Designing a nanobody against a HicA family toxin

The target is a bacterial addiction module toxin of the HicA family. The site addressed by the nanobody combines the loop at the start of the target chain, nearby helices and the chain's far end. Every structure and binding effect described here is computed, and none has been measured.

Target sequence: MSGVIPSLSPKEVTSALERLGFTCHRQKGSHKIYVKDDHQVTVPFHAKDLKKGTLHQIIKGTGVSVEEFLKNL

Starting nanobody: EVQLVESGGGLVQPGGSLRLSCAASGFTFDDYFMSWVRQAPGKGLEWVAVILHNGRPADYVDSVKGRFTISRDNAKKSLYLQMNSLRAEDTAVYYCARLVLVDYETLEFGFDVRGQGTLVTVSS

The two are predicted to dock like this:
Amino acid sequence: MSGVIPSLSPKEVTSALERLGFTCHRQKGSHKIYVKDDHQVTVPFHAKDLKKGTLHQIIKGTGVSVEEFLKNL
Amino acid sequence: EVQLVESGGGLVQPGGSLRLSCAASGFTFDDYFMSWVRQAPGKGLEWVAVILHNGRPADYVDSVKGRFTISRDNAKKSLYLQMNSLRAEDTAVYYCARLVLVDYETLEFGFDVRGQGTLVTVSS
């Protein structure tokens, strides 16, 4: 059987970013921009659940492993 | 030794309800996403529902939305499936499954451990 990809909301993602030490730097329209050190991550905050490609890019932008990001949810 | 033990299956009439339980042991339950998967007679495995480690339900197969509720109790190391408004097509063996990340690029999860299953039969 094919695997499953869990749906995550923007609020769950921004809460995880905050637990990882990111802070909301600014908001540009429906997007929130989170920063920590030399890392910047943009989160679309207008949808109930993030599209899977968007979630992948957000996690990549944090500089931490997928496992570490998921632990902070 | 990692173990998942399902219970709560049985024979039920259409429109009825059942609550499935899964007792986990041998691993840090709180670290894992969990799922219920099912296998109808003569069919392959189907994802039914997924729950995050923090107890938030993350996905349901369309055919059970609004009828089934996945939940967990991390203190009791237990996973649950409340099944309401049961239909004949819900007849299956239901398995508790521990999820692991299998594709880092797509964030795809598979399961590495499942229990023996519990049979749910929905029939008049």
């Amino acid at each position: 059987m094919s695997g499953v990809i869990p749906s995550l909301s923007p609020k769950e993602v921004t809460s995880a970013l905050e637990r990882l030490g990111f802070t909301c730097h600014r908001q540009k329209g429906s997007h929130k921009i989170y920063v920590k050190d030399d890392h910047q991550v943009t989160v679309p905050f207008h949808a109930k659940d993030l599209k899977k490609g968007t979630l992948h890019q957000i996690i990549k932008g944090t500089g931490v492993s997928v496992e570490e990001f998921l632990k902070n949810l | 030794e990692v173990q998942l033990v399902e219970s709560g299956g049985g024979l039920v009439q259409p429109g009825g309800s059942l609550r499935l339980s899964c007792a986990a042991s041998g691993f840090t339950f709180d670290d894992y996403f969990m799922s219920w998967v099912r296998q109808a007679p003569g069919k392959g495995l189907e994802w039914v529902a997924v729950i995050l480690h923090n107890g938030r339900p993350a996905d349901y197969v369309d055919s059970v939305k609004g009828r089934f509720t996945i939940s967990r109790d991390n203190a009791k190391k237990s996973l649950y499936l409340q099944m309401n408004s049961l239909r004949a097509e819900d007849t299956a063996v239901y398995y508790c499954a521990r999820l692991v990340l299998v594709d880092y690029e797509t964030l795809e999860f598979g399961f590495d451990v499942r229990g023996q299953g519990t049979l749910v039969t929905v029939s008049s």

Residues are numbered sequentially along each chain, not by an antibody scheme. In the starting model, the binder's framework residues Leu45, Trp47 and Val50 meet the target's opening stretch, Met1 to Val4. The binder's CDR2 loop reaches target Leu8, Glu12 and Leu73, while CDR3 spans the opening loop and the helical surface around target Leu55 and Val66. Each mutant is made from the current lead, the best-ranked binder so far, and compared with it.

1. What happens when the starting nanobody receives His53→Gly + Leu107→Ile + Phe109→Ile? Prediction: it ranks far worse, and the start remains the current lead. Originally, His53 hydrogen-bonds to the backbone of target Leu73, Leu107 rests against target Leu55, Ile59 and Val66, and Phe109 covers target Pro6 while pairing backbones with Val4. The mutant cannot be placed reliably on the target, and no single change can be blamed.

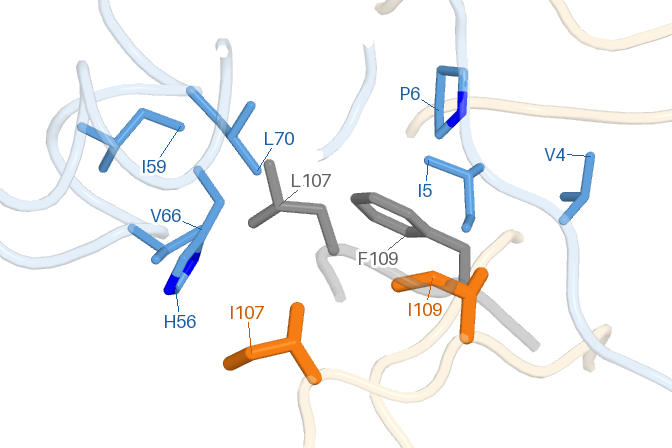
Leu107→Ile + Phe109→Ile laid onto the starting pose, with old side chains in gray, new ones in orange and target residues, including Pro6, Ile59 and Val66, in blue. Dashes in these pictures mark polar contacts in a single prediction; the text goes by what most predictions agree on, which may be fewer bonds.

2. What does Asn54→Tyr do in CDR2? Prediction: the effect is positive, and this mutant becomes the current lead. Asparagine only grazes target Leu73, whereas tyrosine lies against Arg19, Asn72 and Leu73, so the larger side chain probably helps by covering more surface. Nearby, binder Phe33 gains contact with target Leu73, and binder His53 trades its hydrogen bond to that residue's backbone for one to Leu70. Some packing is lost, including that of binder Leu107 on target Ile59.

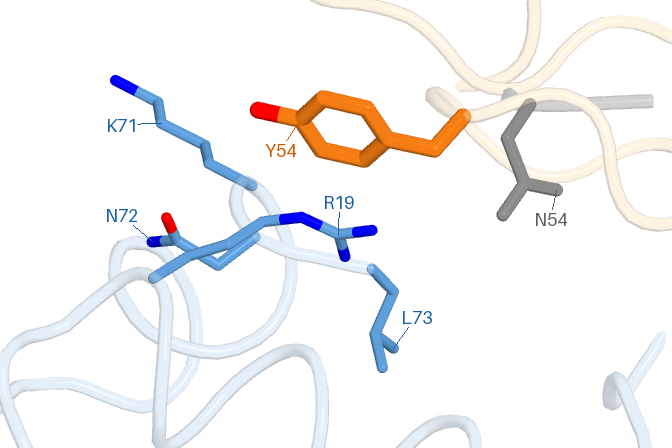
Asn54→Tyr beside target Arg19, Lys71, Asn72 and Leu73.

3. How does Leu101→Val fare in CDR3? Prediction: the mutant ranks far worse and is dropped. Leu101 touches target Leu70 in the current lead, but with valine no dependable arrangement of the complex emerges. Both side chains are hydrophobic, which suggests that leucine's extra reach or its shape matters here.

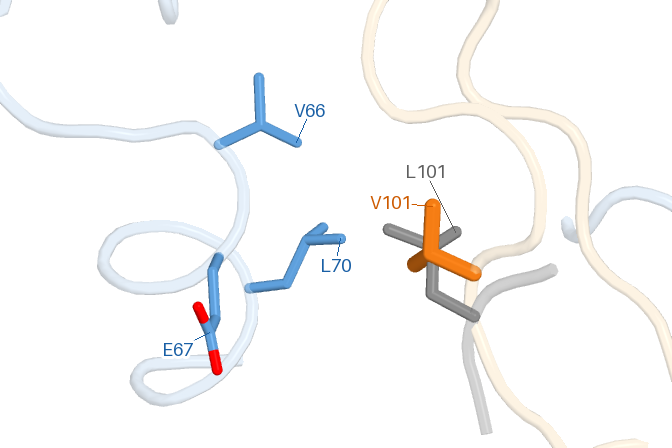
Leu101→Val with target Val66, Glu67 and Leu70.

4. What follows from Phe33→Trp + Phe109→Val + Gly110→Ala? Prediction: a strongly negative effect, so the current lead stays. Both phenylalanines meet target Pro6, with Phe33 also touching target Leu73 and Phe109 target Leu70. Gly110 has no consistent partner. The mutant's placement is uncertain, and this result alone cannot separate the changes.

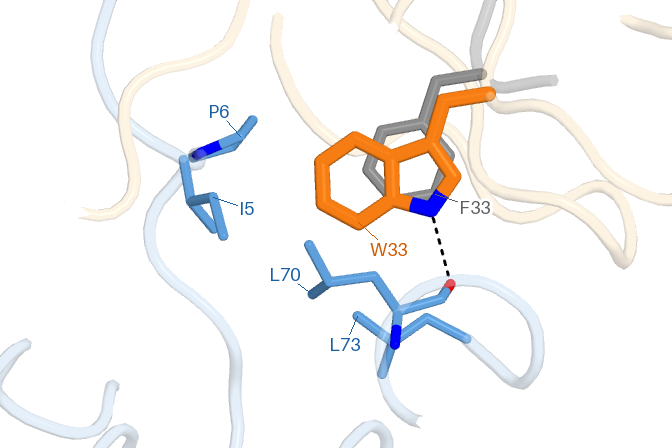
Phe33→Trp among target Ile5, Pro6, Leu70 and Leu73.

5. Where does Leu52→Val + Tyr54→Glu + Arg56→Glu rank? Prediction: far worse than the current lead. Before the changes, Leu52 nestles among target Leu8, Glu12 and Leu73, Tyr54 covers the patch by target Arg19, and Arg56 forms a salt bridge with target Glu12. Afterwards there is no trustworthy model of the complex. An acid facing Glu12 could turn attraction into repulsion, although that change is not tested alone.

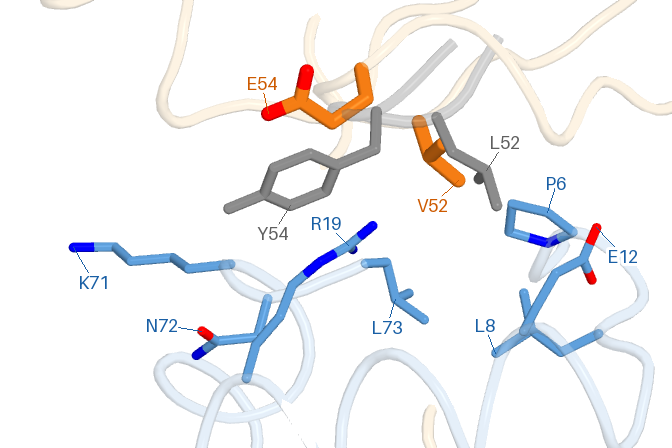
Leu52→Val + Tyr54→Glu near target Leu8, Glu12, Arg19 and Leu73.

6. What about Phe33→Trp by itself? Prediction: the effect is strongly negative, and the change is discarded. Phenylalanine sits against target Pro6 and Leu73, while the tryptophan mutant finds no convincing position. Its double ring may be too bulky for the space between them.

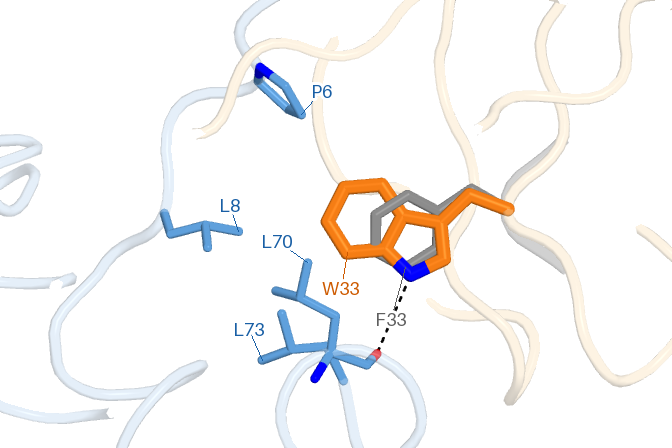
Phe33→Trp with target Pro6, Leu8, Leu70 and Leu73.

7. And Phe109→Val by itself? Prediction: this mutant also ranks far worse. Phe109 makes a backbone hydrogen bond with target Val4 and sets its ring against Pro6 and Leu70, but with valine the binder's position becomes unclear. Valine has the same backbone groups, so the likely loss is the ring's broad hydrophobic contact.

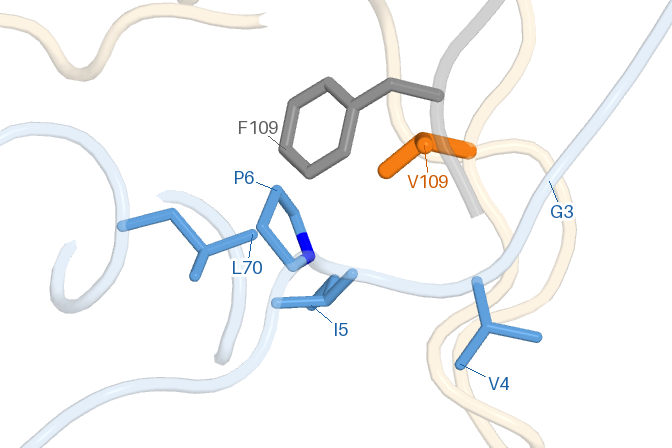
Phe109→Val next to target Val4, Pro6 and Leu70.

8. How does Phe109→Tyr compare with the current lead? Prediction: its effect is large and negative. Tyrosine keeps the ring that meets target Pro6 and Leu70 and adds only a hydroxyl, yet no reliable complex results. This nonpolar spot may offer the hydroxyl neither room nor a hydrogen-bond partner.

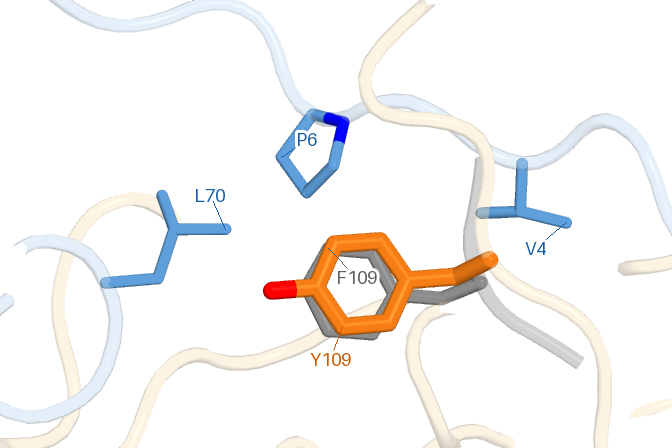
Phe109→Tyr with target Val4, Pro6 and Leu70.

9. What does Leu52→Val do alone? Prediction: the mutant ranks worse, so leucine stays. Its contacts with target Leu8, Glu12 and Leu73 give way to no lasting contact at all, and binder Phe33 also loses target Leu73. Gains elsewhere, including a hydrogen bond from binder Tyr54 to target Glu12, do not compensate. Valine appears too short for this position.

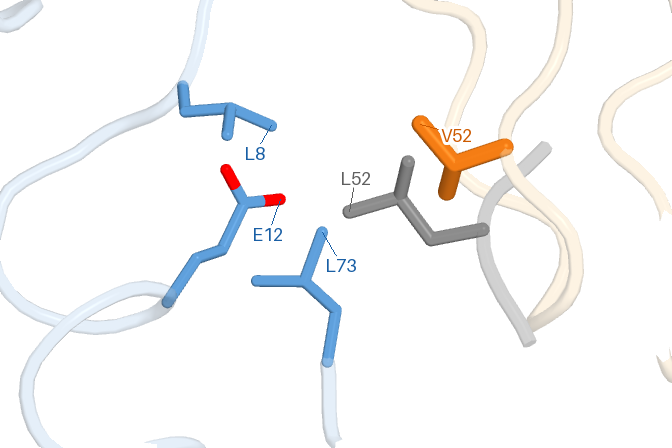
Leu52→Val facing target Leu8, Glu12 and Leu73.

10. What comes of Leu52→Phe + Ala58→Ser + Asp59→Leu? Prediction: the effect is roughly neutral, and the current lead is kept. Phe52 retains leucine's partners and adds target Pro6. Ser58, like alanine, only brushes target Pro6 and Ser7, while Leu59 meets target Val4 where aspartate had only marginal contacts. Position 52 seems to accept a larger hydrophobic residue, at least in this combination, but added contacts do not guarantee a better rank.

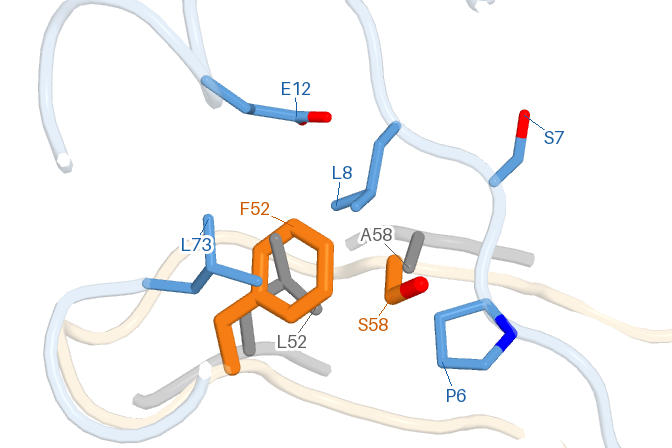
Leu52→Phe + Ala58→Ser near target Pro6, Ser7, Leu8, Glu12 and Leu73.

11. What is the effect of Leu107→Val? Prediction: strongly negative, and the change is left behind. In the current lead, Leu107 leans on target Leu55 and His56, whereas the valine mutant has no well-defined placement. A shorter side chain that branches nearer the backbone probably fits this helix less well.

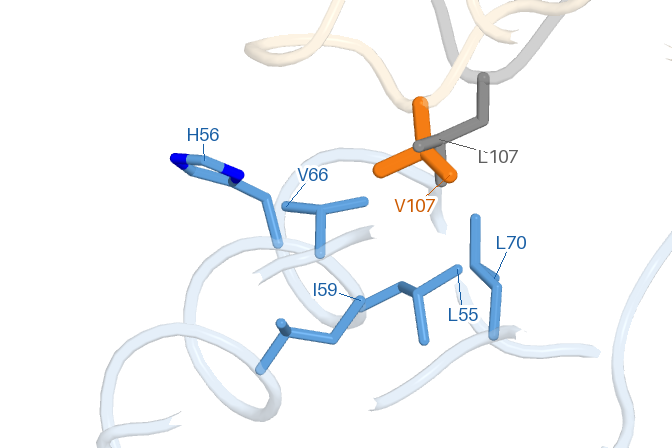
Leu107→Val beside target Leu55, His56, Ile59, Val66 and Leu70.

12. How does the binder respond to Phe111→Ile? Prediction: it ranks about the same, and the change is not adopted. Phenylalanine rests on target Met1, which isoleucine scarcely reaches. Elsewhere, the backbone of binder Tyr104 gains a hydrogen bond to target His56, and binder Arg56 loses one to the backbone of target Ser7. The ring's contact with Met1 appears dispensable.

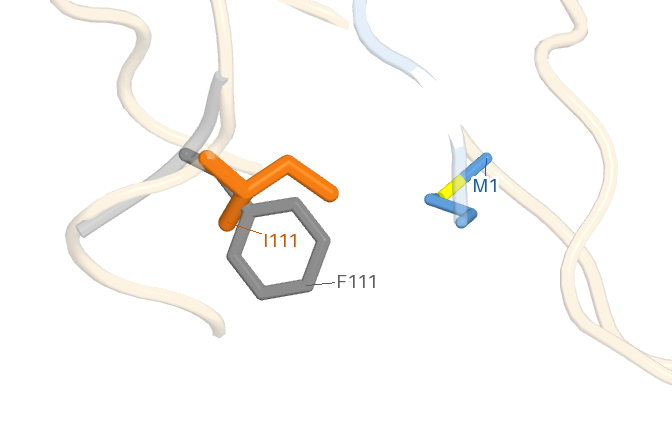
Phe111→Ile with target Met1.

13. What does Tyr104→Phe bring? Prediction: essentially no change in rank, so the current lead stands. Tyrosine touches target Val66 and Glu67 and hydrogen-bonds to the latter. Phenylalanine keeps Val66, loses Glu67 and makes a hydrogen bond from its backbone to target His56. The hydroxyl seems to offer little net benefit.

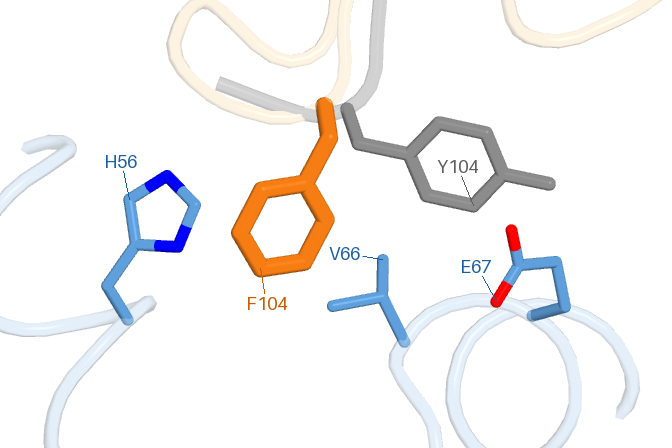
Tyr104→Phe near target His56, Val66 and Glu67.

14. Where does Tyr54→Leu + Leu99→Ile + Glu108→Met land? Prediction: it ranks far worse and is set aside. In the current lead, Tyr54 covers target Arg19, Asn72 and Leu73, and Leu99 just skims target Val4. Glu108 lies along target Gly3 and Ile5, hydrogen-bonding to the Gly3 backbone. The mutant's model is too uncertain to show which change does the harm.

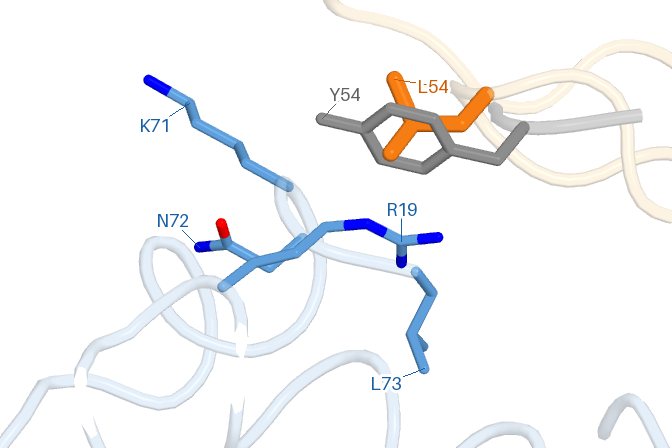
Tyr54→Leu with target Arg19, Lys71, Asn72 and Leu73.

15. What happens with His53→Pro + Tyr54→Arg + Tyr104→Glu? Prediction: the effect is strongly positive, and all three changes pass into the current lead. Pro53 keeps contact with target Leu73 but gives up histidine's hydrogen bonds to the backbone of target Leu70 and Lys71. Arg54 loses tyrosine's contact with target Asn72, stays against Arg19 and Leu73, and adds a backbone-to-backbone hydrogen bond with Leu73. Glu104 retains target Val66 and loses Glu67. Binder Asp31, Phe33 and Asp59 gain contacts with target Lys71, Leu70 and Pro6, respectively. Proline may steady CDR2 in a useful shape, but no change can be credited individually, and the gain comes despite like charges meeting at binder Arg54 and target Arg19.

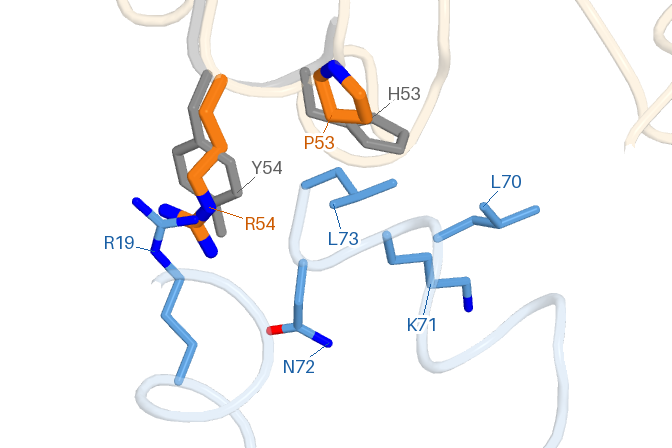
His53→Pro + Tyr54→Arg beside target Arg19 and Leu70 to Leu73.

16. How does Asp59→Asn + Thr106→Ile + Phe109→Tyr fare? Prediction: it ranks far worse, and none of the changes is kept. Asn59 loses aspartate's contact with target Pro6 and its hydrogen bond to the Ser7 backbone. Position 106, previously peripheral, gains a backbone hydrogen bond to target Lys52. Tyr109 still meets target Leu70, but pairs with Gly3 instead of Val4 and touches Ile5 instead of Pro6. Binder Trp47 and Glu108 also lose hydrogen bonds to this opening loop, suggesting that it has slipped out of register. That fits the result for Phe109→Tyr alone, though the other changes may contribute.

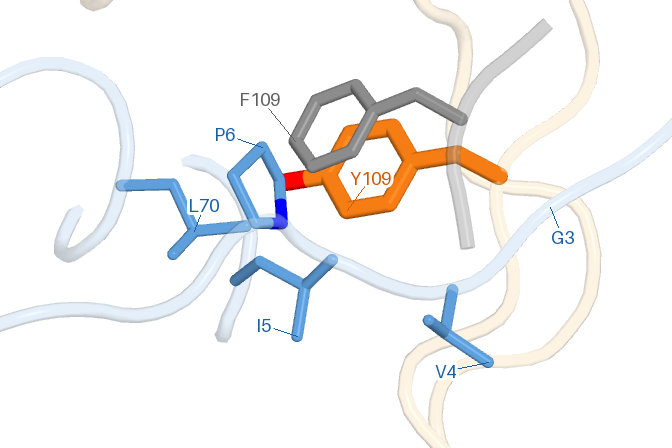
Phe109→Tyr alongside target Gly3 to Pro6 and Leu70.

17. What does reversing a charge with Arg54→Asp do? Prediction: the effect is strongly negative, so arginine stays. Arg54 lies against target Arg19 and Leu73 and bonds to the Leu73 backbone, while the aspartate mutant cannot be positioned with confidence. Charge pairing with Arg19 would favor aspartate, so it cannot explain the result. Aspartate may be too short to cover this patch, or may be repelled by the carboxylate that ends the target chain at Leu73.

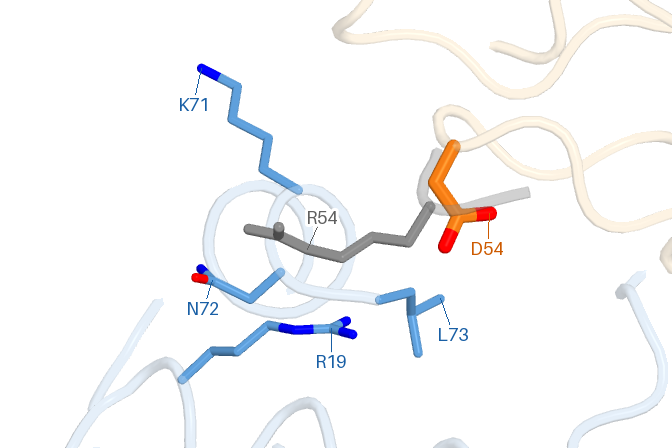
Arg54→Asp near target Arg19, Lys71, Asn72 and Leu73.

The best design overall is mutant 15, which ranks far better than the start and has a confidently predicted interface. It differs from the start by His53→Pro + Asn54→Arg + Tyr104→Glu.

Final nanobody: EVQLVESGGGLVQPGGSLRLSCAASGFTFDDYFMSWVRQAPGKGLEWVAVILPRGRPADYVDSVKGRFTISRDNAKKSLYLQMNSLRAEDTAVYYCARLVLVDEETLEFGFDVRGQGTLVTVSS

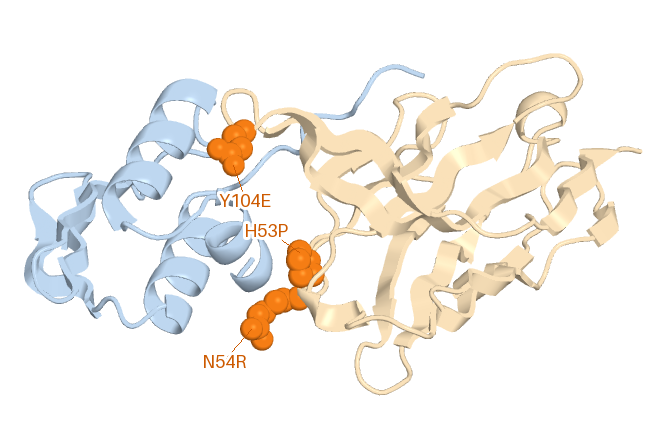
The whole final complex, with the target in pale blue, the binder in pale orange and the side chains that differ from the start as orange spheres.

What, then, does this target want from a binder? The predictions favor closely fitted hydrophobic side chains: phenylalanine at binder positions 33 and 109 around target Pro6 and Leu70, and leucine at 101 and 107 against the target's helices. Binder position 52 is suited by leucine, and perhaps phenylalanine. Binder Trp47, Glu108 and Phe109 hold the target's opening loop through hydrogen bonds to its backbone, and binder Arg56 pairs with target Glu12, although these bonds are not tested in isolation.

Near the end of the target chain, the predictions favor a long side chain at binder position 54, either tyrosine or, best of those tried, arginine together with Pro53 and Glu104. Binder positions 104 and 111 appear more forgiving. The changes to avoid are valine at 52, 101, 107 or 109, tryptophan at 33, tyrosine at 109 and aspartate at 54.